# Designing a minibinder against translation initiation factor 6

The target was translation initiation factor 6 from *Sulfurisphaera tokodaii*.

Target sequence: MIIDKLTIFGTDNIGIYIFTNDKYTIVPKNLDVETIQKIQETFKTEIIQTTIAKSFLIGIFVAGNNNVILLPRNVDDEEVKKIKDIARDVRVEILDIRPTALGNIILTNSYGALIYPELSSIEFKKIKESLQIDNIEKGSIANIITVGSVGVITDKAGLVHIDTTEEELDKLSKLFRVKIDTGTVNFGSAFIHSGLIANRNGVLVGSATTGPEILRIQRAFSD

Starting binder sequence: MKKNISEEEFLDEVLEAYEKAEKEGDYSIEALSQYMGDKEVLKELVKVAKRQGIYSPEDFFENI

Predicted complex (target, then binder):
């Protein structure tokens, strides 16, 4: 398990720029060679350099797991084609729902999903059909309804908002079928998604993340 | 016409609306708190919104 620090475009909020699963990592254009090499060495995936909705904010707009990459309704055809040409081993689907910041509203691995609760029944059904998962619920984490912003969950482990209760953690661990712990990133932030990117092979954290925070992250993902 | 709003004017309106919502305890926009210290991220989100035909803070918050 590799755990390393990263800065992207001069910021420690690295997760807003990157989507990864165990097979593919989507990153913006214009990253330097050293950054691409660190990402590739950490996650051991193929790299897809693109925009989403003509934006470099990949981690805000993309959600998914090891089975599917979910793209927002405002994705360009050119972007979809580029992703599909490389990511042949996962489904690539466009979600026709009103919110487009899918990374903030969908928290998922291969076994379960927790979804932003202020979606219509039709929108929830579209997400369920795209994920093809029975263990899917609407909810919050530590009273935050943008559930994707406050957690990172892989098929092996997860880390969520520091204020998540033990009762919530037990429920989340059952939903996602992995052990889930609480923590912070970037010197005290509970918005895990913006400061942490993980797959089965490694973890990248924003460069402001402290030694004690890294020890907790290492315990969460290396067990 | 809101359609002709500049990116800078729209960003200003979004920031003003966010501050008002925060004072009123509106938690639906809590993910945006991460971005309040990063104008480049907010500018990018505003660009994406305008390309979708979104020109008001209310619609911005509903679609992000």
């Amino acid at each position: 398990m590799i755990i390393d620090k990263l800065t992207i475009f001069g910021t420690d909020n690295i997760g807003i720029y990157i989507f990864t699963n165990d097979k593919y990592t989507i990153v913006p254009k214009n990253l330097d060679v050293e950054t691409i090499q660190k990402i590739q060495e950490t996650f051991k995936t193929e790299i897809i350099q693109t925009t989403i909705a003509k934006s470099f904010l990949i981690g805000i707009f993309v959600a998914g797991n090891n089975n599917v990459i979910l793209l927002p309704r405002n994705v360009d055809d050119e972007e979809v084609k580029k992703i599909k040409d490389i990511a042949r081993d996962v489904r690539v689907e466009i979600l026709d729902i009103r919110p487009t910041a899918l990374g903030n509203i969908i928290l998922t691995n291969s076994y379960g999903a927790l979804i932003y609760p202020e979606l219509s029944s039709i929108e929830f059904k579209k997400i369920k059909e795209s994920l093809q998962i029975d263990n899917i619920e609407k909810g919050s984490i530590a009273n935050i309804i943008t559930v994707g912003s406050v957690g990172v969950i892989t098929d092996k482990a997860g880390l969520v908002h520091i204020d998540t209760t033990e009762e919530e953690l037990d429920k989340l661990s059952k939903l996602f079928r992995v052990k889930i712990d609480t923590g912070t990133v970037n010197f005290g932030s509970a918005f895990i998604h913006s400061g942490l990117i993980a797959n089965r092979n490694g973890v990248l954290v924003g460069s402001a993340t402290t030694g004690p925070e890294i020890l907790r992250i290492q315990r969460a993902f290396s067990d | 016409m809101k359609k002709n709003i500049s990116e800078e004017e729209f960003l200003d309106e979004v920031l003003e609306a966010y501050e008002k919502a925060e004072k009123e305890g509106d938690y639906s926009i809590e993910a945006l708190s991460q971005y309040m210290g990063d104008k480049e991220v907010l500018k990018e989100l505003v660009k994406v919104a305008k390309r979708q035909g979104i020109y008001s803070p209310e619609d911005f918050f509903e679609n992000i």

All structures and binding outcomes described here came from a structure prediction model, and none was measured.

## Helix 4 and the loop before helix 2

The first design put tyrosine in place of the binder's Asn63 and scored level with the starting sequence, which remained the reference, the design to beat. Asparagine had hydrogen-bonded to the target's Arg73, whereas the ring lay against Arg73 and Arg98. The backbone bonds to target Thr100 survived, which may be why the swap mattered so little.

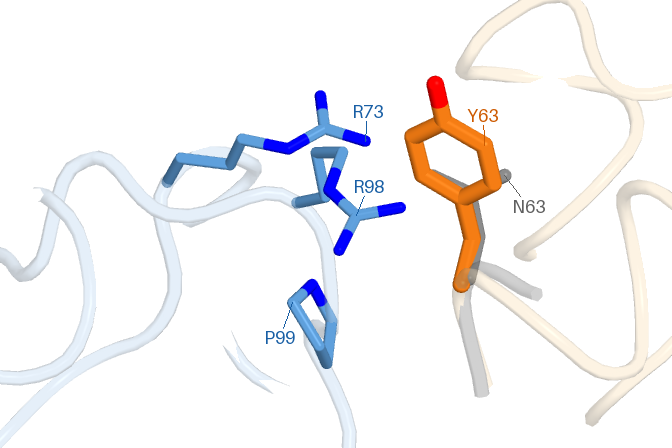
Tyrosine in place of Asn63, with the old side chain gray, the new one orange and target Arg73, Arg98 and Pro99 blue. These views use one predicted model apiece and draw its polar contacts as dashes; only those that persist from model to model count as bonds in the text.

Arginine in place of Ser28 was predicted to bind slightly better, and this design became the reference. Like serine, the arginine only brushed the target's Tyr116, Ile145 and Thr146. Its neighbor in the binder loop, Tyr27, now settled against target Ile145, so the small benefit may have been indirect.

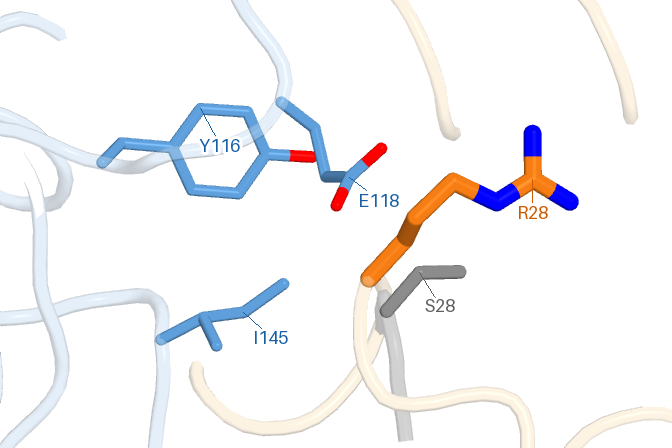
Arginine in place of Ser28, near target Tyr116, Glu118 and Ile145.

With glycine in place of Glu30, threonine in place of Val48 and tyrosine in place of Asn63, computed binding fell sharply. Glycine gave up the packing against target Ile144. Thr48 still met target Phe61 and Tyr63 reached it too, but binder Leu45 lost its contact there. Glycine tends to destabilize helices, making it a plausible culprit, although it was not tested alone.

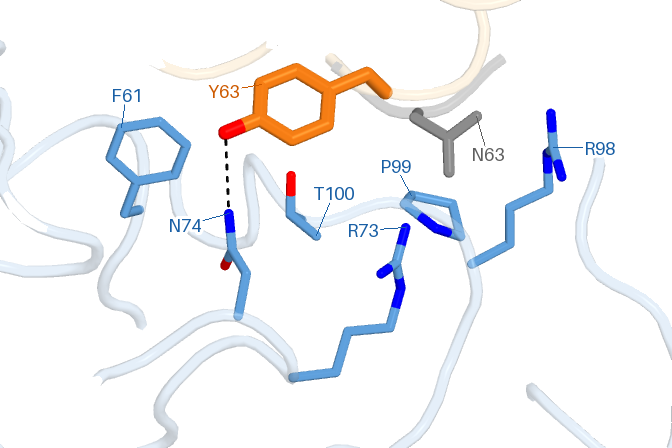
Tyrosine in place of Asn63, among target Phe61, Arg73, Asn74, Arg98 and Thr100.

Tyrosine in place of Asn63, now alone on the Arg28 reference, left predicted binding about where it was. Again the ring exchanged a hydrogen bond to target Arg73 for packing on Arg73 and Arg98, while the backbone stayed paired with target Thr100. Tyrosine by itself therefore did not account for the preceding loss.

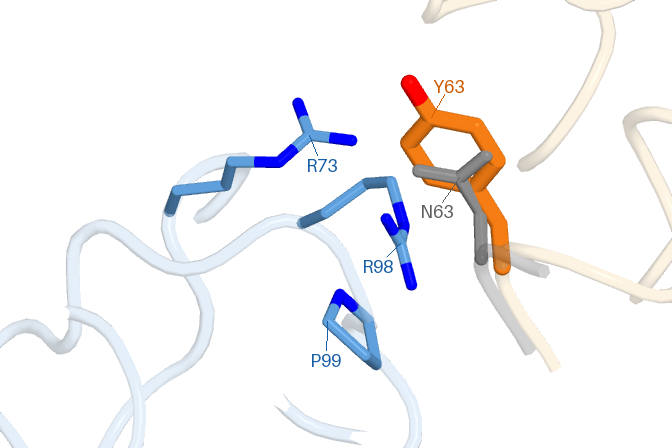
Tyrosine in place of Asn63, beside target Arg73, Arg98 and Pro99.

## The face formed by helices 2 and 3

Tryptophan in place of Val48, lysine in place of Gln52 and glutamine in place of Glu62 together brought a large predicted loss. Val48 had rested on target Phe61, and Gln52 had engaged target Arg73 and Asn74. The binder now sat differently, and none of the new residues held a lasting contact. A bulky ring at Phe61 or a positive charge near Arg73 could each have dislodged it.

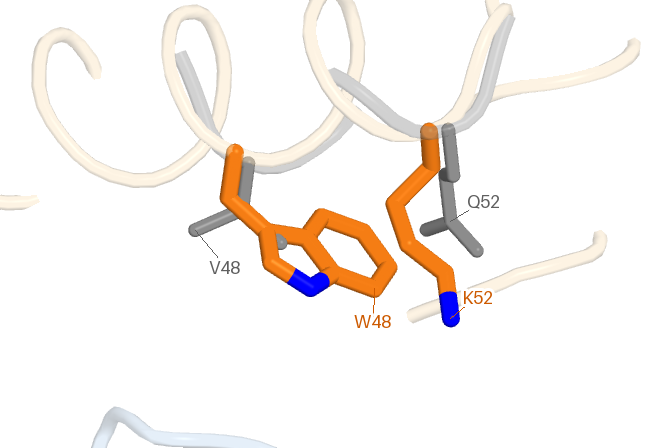
Tryptophan in place of Val48 and lysine in place of Gln52, with the old binder laid onto the new pose and no target residue near enough to draw.

A design with leucine in place of Tyr27, valine in place of Arg28 and phenylalanine in place of Gln34 scored far below the reference. The loop let go of target Ile145. Gln34 had lain against target Phe191 and hydrogen-bonded to Ser194; phenylalanine touched the target's Ile16 and Ser194 but could not supply that bond. The cost may have come from the loop, the helix or both.

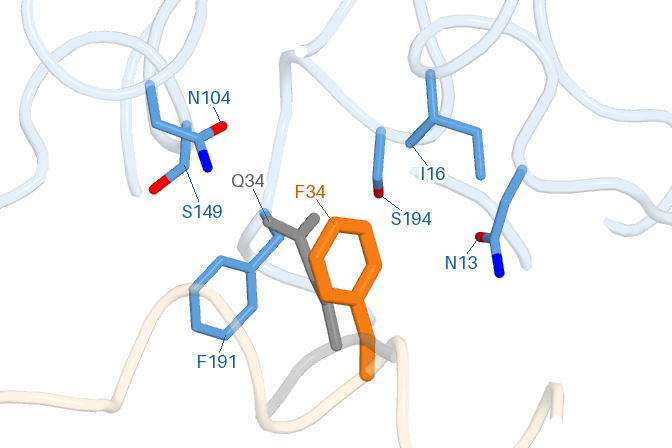
Phenylalanine in place of Gln34, with target residues including Ile16, Phe191 and Ser194.

Isoleucine in place of Tyr27, lysine in place of Val41 and tryptophan in place of Ile64 were expected to hurt binding badly. The binder could not be placed reliably, so there were no new contacts to interpret. Val41 had nestled against the target's Ile16 and Leu57, and forcing a charge into that greasy patch was one likely cause, though not an isolated one.

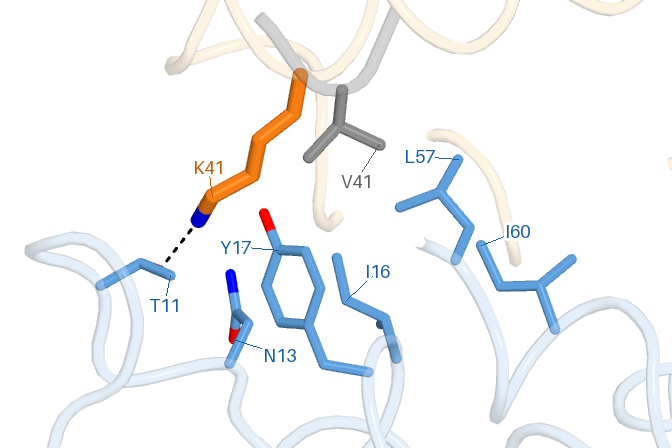
Lysine in place of Val41, with target residues including Ile16, Tyr17, Leu57 and Ile60.

Asparagine in place of Tyr35 was predicted to bind worse. It kept a hydrogen bond to target Asn104 but left the target's Ile60 for Ser149 and Phe191. Nearby, the binder's Tyr27, Glu30 and Ala31 all lost packing, and a new salt bridge from Arg28 to target Glu118 did not compensate. The hydrogen bond apparently was not enough without the ring.

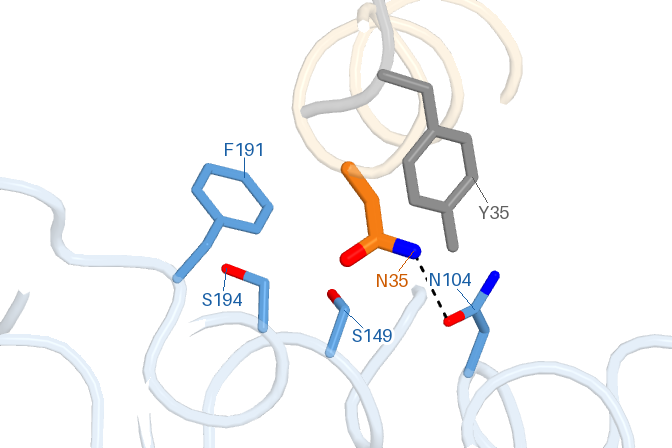
Asparagine in place of Tyr35, with the old binder laid onto the new pose, near target Asn104, Ser149, Phe191 and Ser194.

With phenylalanine in place of Gln34 as the only change, computed binding went down. The ring found the target's Asn104, Ser149 and Phe191, but the hydrogen bond to Ser194 vanished. Binder Glu30 and Ala31 also came away from target Ile144 and Asn104, respectively, suggesting that the extra bulk disturbed the seating of helix 2.

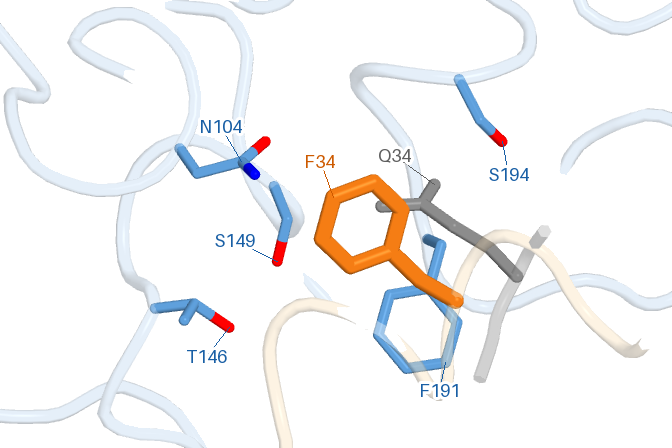
Phenylalanine in place of Gln34, among target Asn104, Thr146, Ser149, Phe191 and Ser194.

## The target's arginine patch and the seat of helix 2

Lysine in place of Glu62 scored below the reference. Glutamate had only grazed the target's Arg98 and Pro99, and lysine gained a bond to Arg98 through its own backbone, so the contacts did not explain the loss. Repulsion between the two positive side chains was a possible reason.

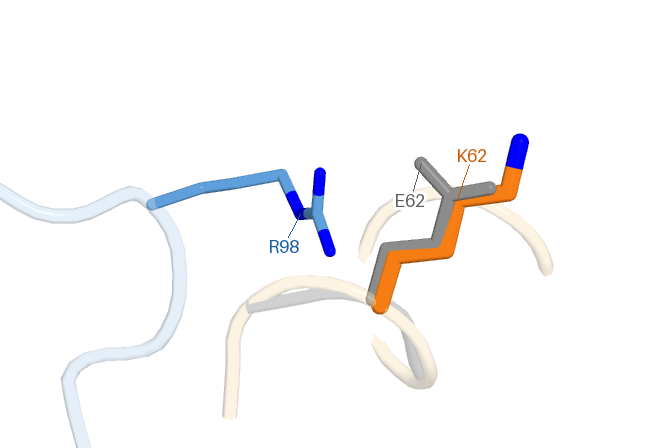
Lysine in place of Glu62, beside target Arg98.

Tryptophan in place of Glu30, phenylalanine in place of Gln34 and tryptophan in place of Gln52 were predicted to bind far worse. Trp30 still lay on target Ile144, and Trp52 covered target Arg73, Asn74 and Thr100, but the hydrogen bonds from the two glutamines to target Ser194 and Arg73 were gone. Phenylalanine alone had cost less, so one or both tryptophans probably added to the loss.

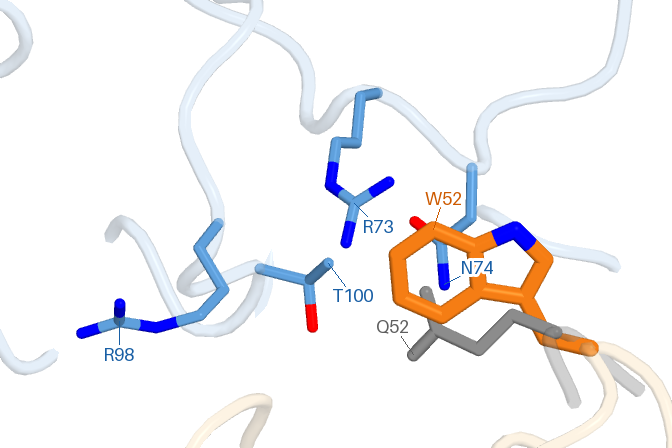
Tryptophan in place of Gln52, near target Arg73, Asn74, Arg98 and Thr100.

Valine in place of Arg28, glutamate in place of Gln52 and aspartate in place of Glu62 left computed binding essentially unchanged, and the reference stood. Glu52 formed a salt bridge with target Arg73 and a hydrogen bond to Asn74. Meanwhile Val28 made no stable contact, and binder Glu44 lost its bond to target Ser55. Gains and losses may have canceled.

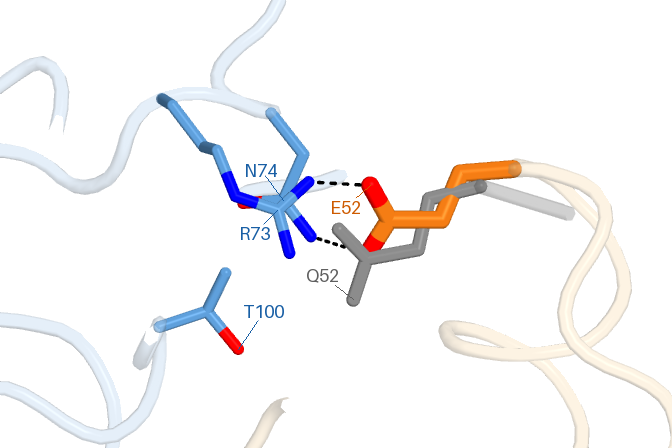
Glutamate in place of Gln52, near target Arg73, Asn74 and Thr100.

The design with isoleucine in place of Glu30, threonine in place of Val48 and glutamine in place of Asn63 scored on a par with the reference and was not kept. Ile30 touched target Ile144 and Phe191, Thr48 stayed on target Phe61, and the Gln63 backbone paired with target Thr100 and Ala101. The tolerance of Thr48 here strengthened the earlier suspicion of glycine at position 30.

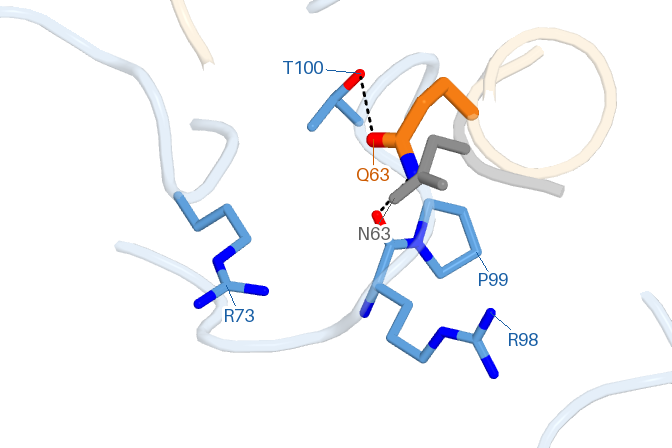
Glutamine in place of Asn63, beside target Arg73, Arg98, Pro99 and Thr100.

Isoleucine in place of Tyr35 gave a large predicted loss. The shorter, branched side chain scarcely reached target Ile60 and could not hydrogen-bond to Asn104, and the binder's Tyr27, Glu30 and Ala31 again lost packing. Asparagine, which retained the bond, had fared less badly, so this site seemed to need both reach and a polar tip.

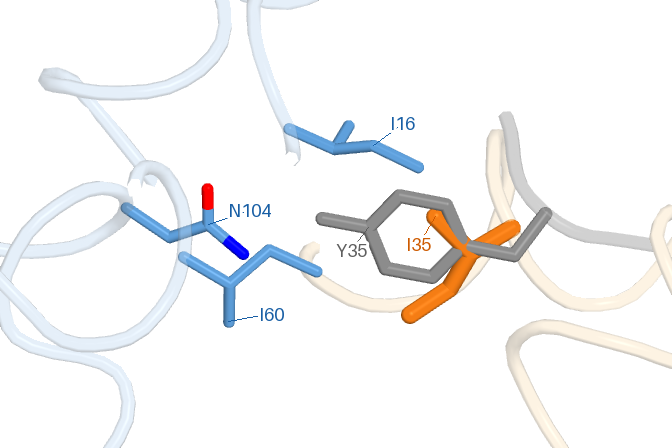
Isoleucine in place of Tyr35, near target Ile16, Ile60 and Asn104.

Threonine in place of Asn63 was predicted to bind better, and it joined Arg28 in a new reference. The contacts with target Arg73 and Arg98 disappeared, but the backbone now paired with target Ala101 as well as Thr100. Threonine's preference for an extended backbone may have suited this arrangement. The same pairing had appeared with tyrosine and glutamine in combined designs without a gain, however, so it was at best a partial explanation.

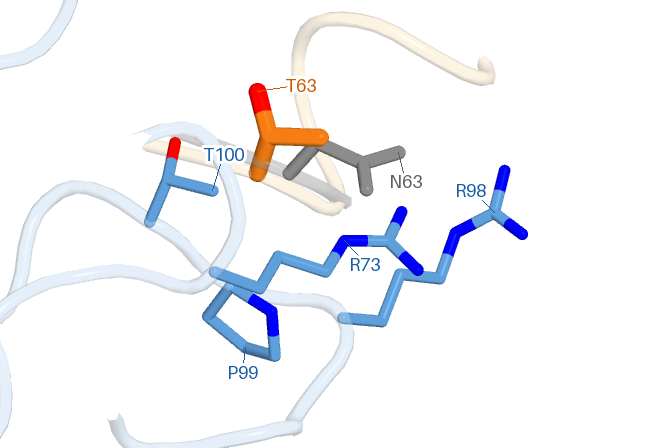
Threonine in place of Asn63, beside target Arg73, Arg98, Pro99 and Thr100.

## The target loop from Asn143 to Thr146

With glutamine in place of Glu30, asparagine in place of Gln52 and isoleucine in place of Glu62, computed binding went up, and all three changes were carried forward. In the Thr63 reference, Glu30 had touched target Ile144 and bonded to the backbone of Ile145. Glutamine kept both contacts and added a bond to the backbone of target Asn143, while binder Ala31 gained a backbone bond to target Thr146. Asn52 stayed against target Asn74 without the former hydrogen bond, and Ile62 leaned on target Arg98 without the salt bridge seen in that reference.

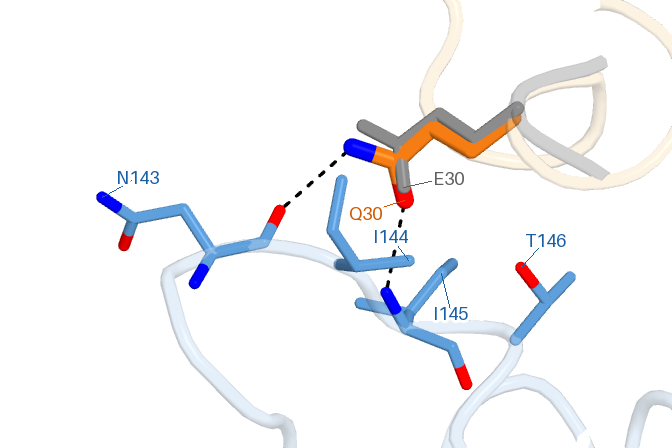
Glutamine in place of Glu30, along target Asn143, Ile144, Ile145 and Thr146.

Lysine in place of Tyr27, serine in place of Arg28 and serine in place of Gln30 scored below this new reference. Lys27 still lay on target Ile145, and position 28 remained peripheral. The clearest difference was at Ser30, which lost the bonds to the target backbone and most of the contact with Ile144, probably because it was too short. The three effects could not be separated.

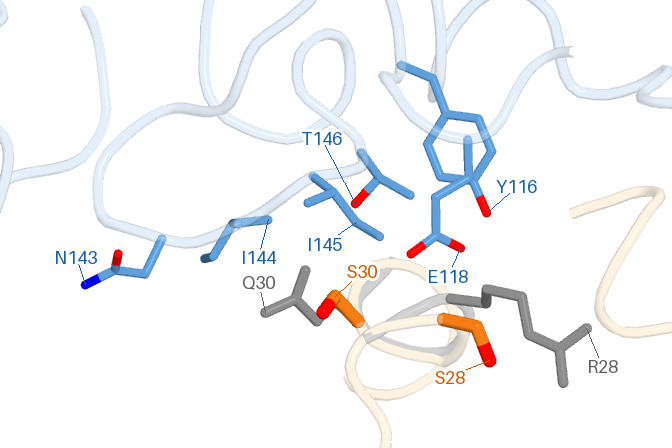
Serine in place of both Gln30 and Arg28, near target Tyr116, Glu118 and Asn143 to Thr146.

Glutamate in place of Gln30, a single reversal, was expected to hurt binding, and the reference stayed as it was. Packing on target Ile144 remained, but the bonds to the Asn143 and Ile145 backbone were lost, as were the contacts of binder Tyr27 with target Ile145 and binder Leu45 with target Phe61. This isolated Gln30 as a contributor to the earlier gain. Its amide can donate a hydrogen bond to a backbone carbonyl, which a carboxylate cannot, and that probably made the difference.

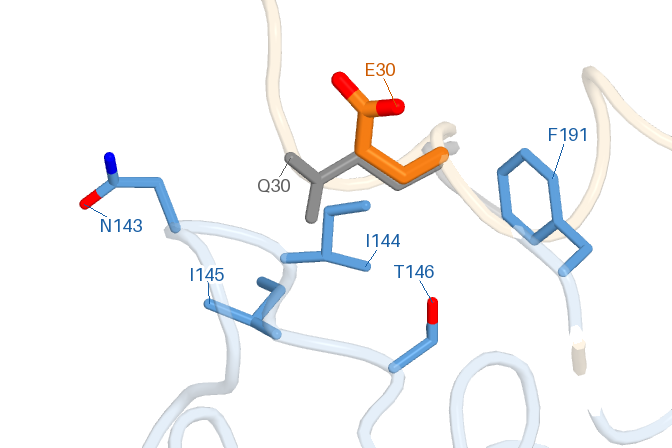
Glutamate in place of Gln30, near target Asn143 to Thr146 and Phe191.

## The whole interface

The best design carried arginine in place of Ser28, glutamine in place of Glu30, asparagine in place of Gln52, isoleucine in place of Glu62 and threonine in place of Asn63. It was predicted to bind far better than the start, with a confidently modeled interface.

Final binder sequence: MKKNISEEEFLDEVLEAYEKAEKEGDYRIQALSQYMGDKEVLKELVKVAKRNGIYSPEDFFITI

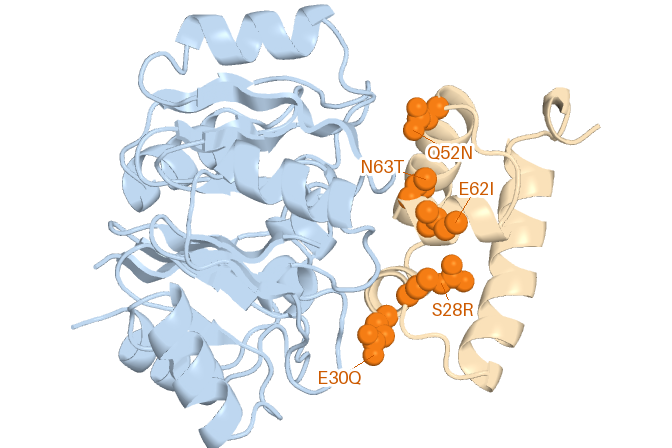
The final complex, with the target pale blue, the binder pale orange and the side chains that differ from the start as orange spheres.

Along binder helix 2, the predictions favored side chains that could both pack and hydrogen-bond: Gln30 at the target's Asn143 to Ile145 loop, Gln34 at its Phe191 and Ser194, and Tyr35 at its Ile60 and Asn104. On helix 3, Val41, Leu45 and Val48 covered the hydrophobic target patch of Ile16, Leu57, Ile60 and Phe61, where modest, uncharged side chains seemed to fit. The binder's Glu44 and Arg51 edged that patch with hydrogen bonds, although they, like Leu45, were never varied.

At the margins, the predictions favored threonine at binder position 63, its backbone paired with target Thr100 and Ala101, and slightly preferred arginine at 28, with Tyr27 resting on target Ile145. Binder position 52 accepted an amide or an acid, and 62 an acid or isoleucine.

Single changes argued against glutamate at binder position 30, phenylalanine at 34, a shorter side chain at 35 and lysine at 62. Combined changes warned, less certainly, against glycine or serine at 30, lysine at 41 or 52, and tryptophan at 30, 48 or 52. Overall, predicted binding to this target benefited more from well-placed neutral hydrogen bonds, particularly to its exposed backbone, than from added bulk.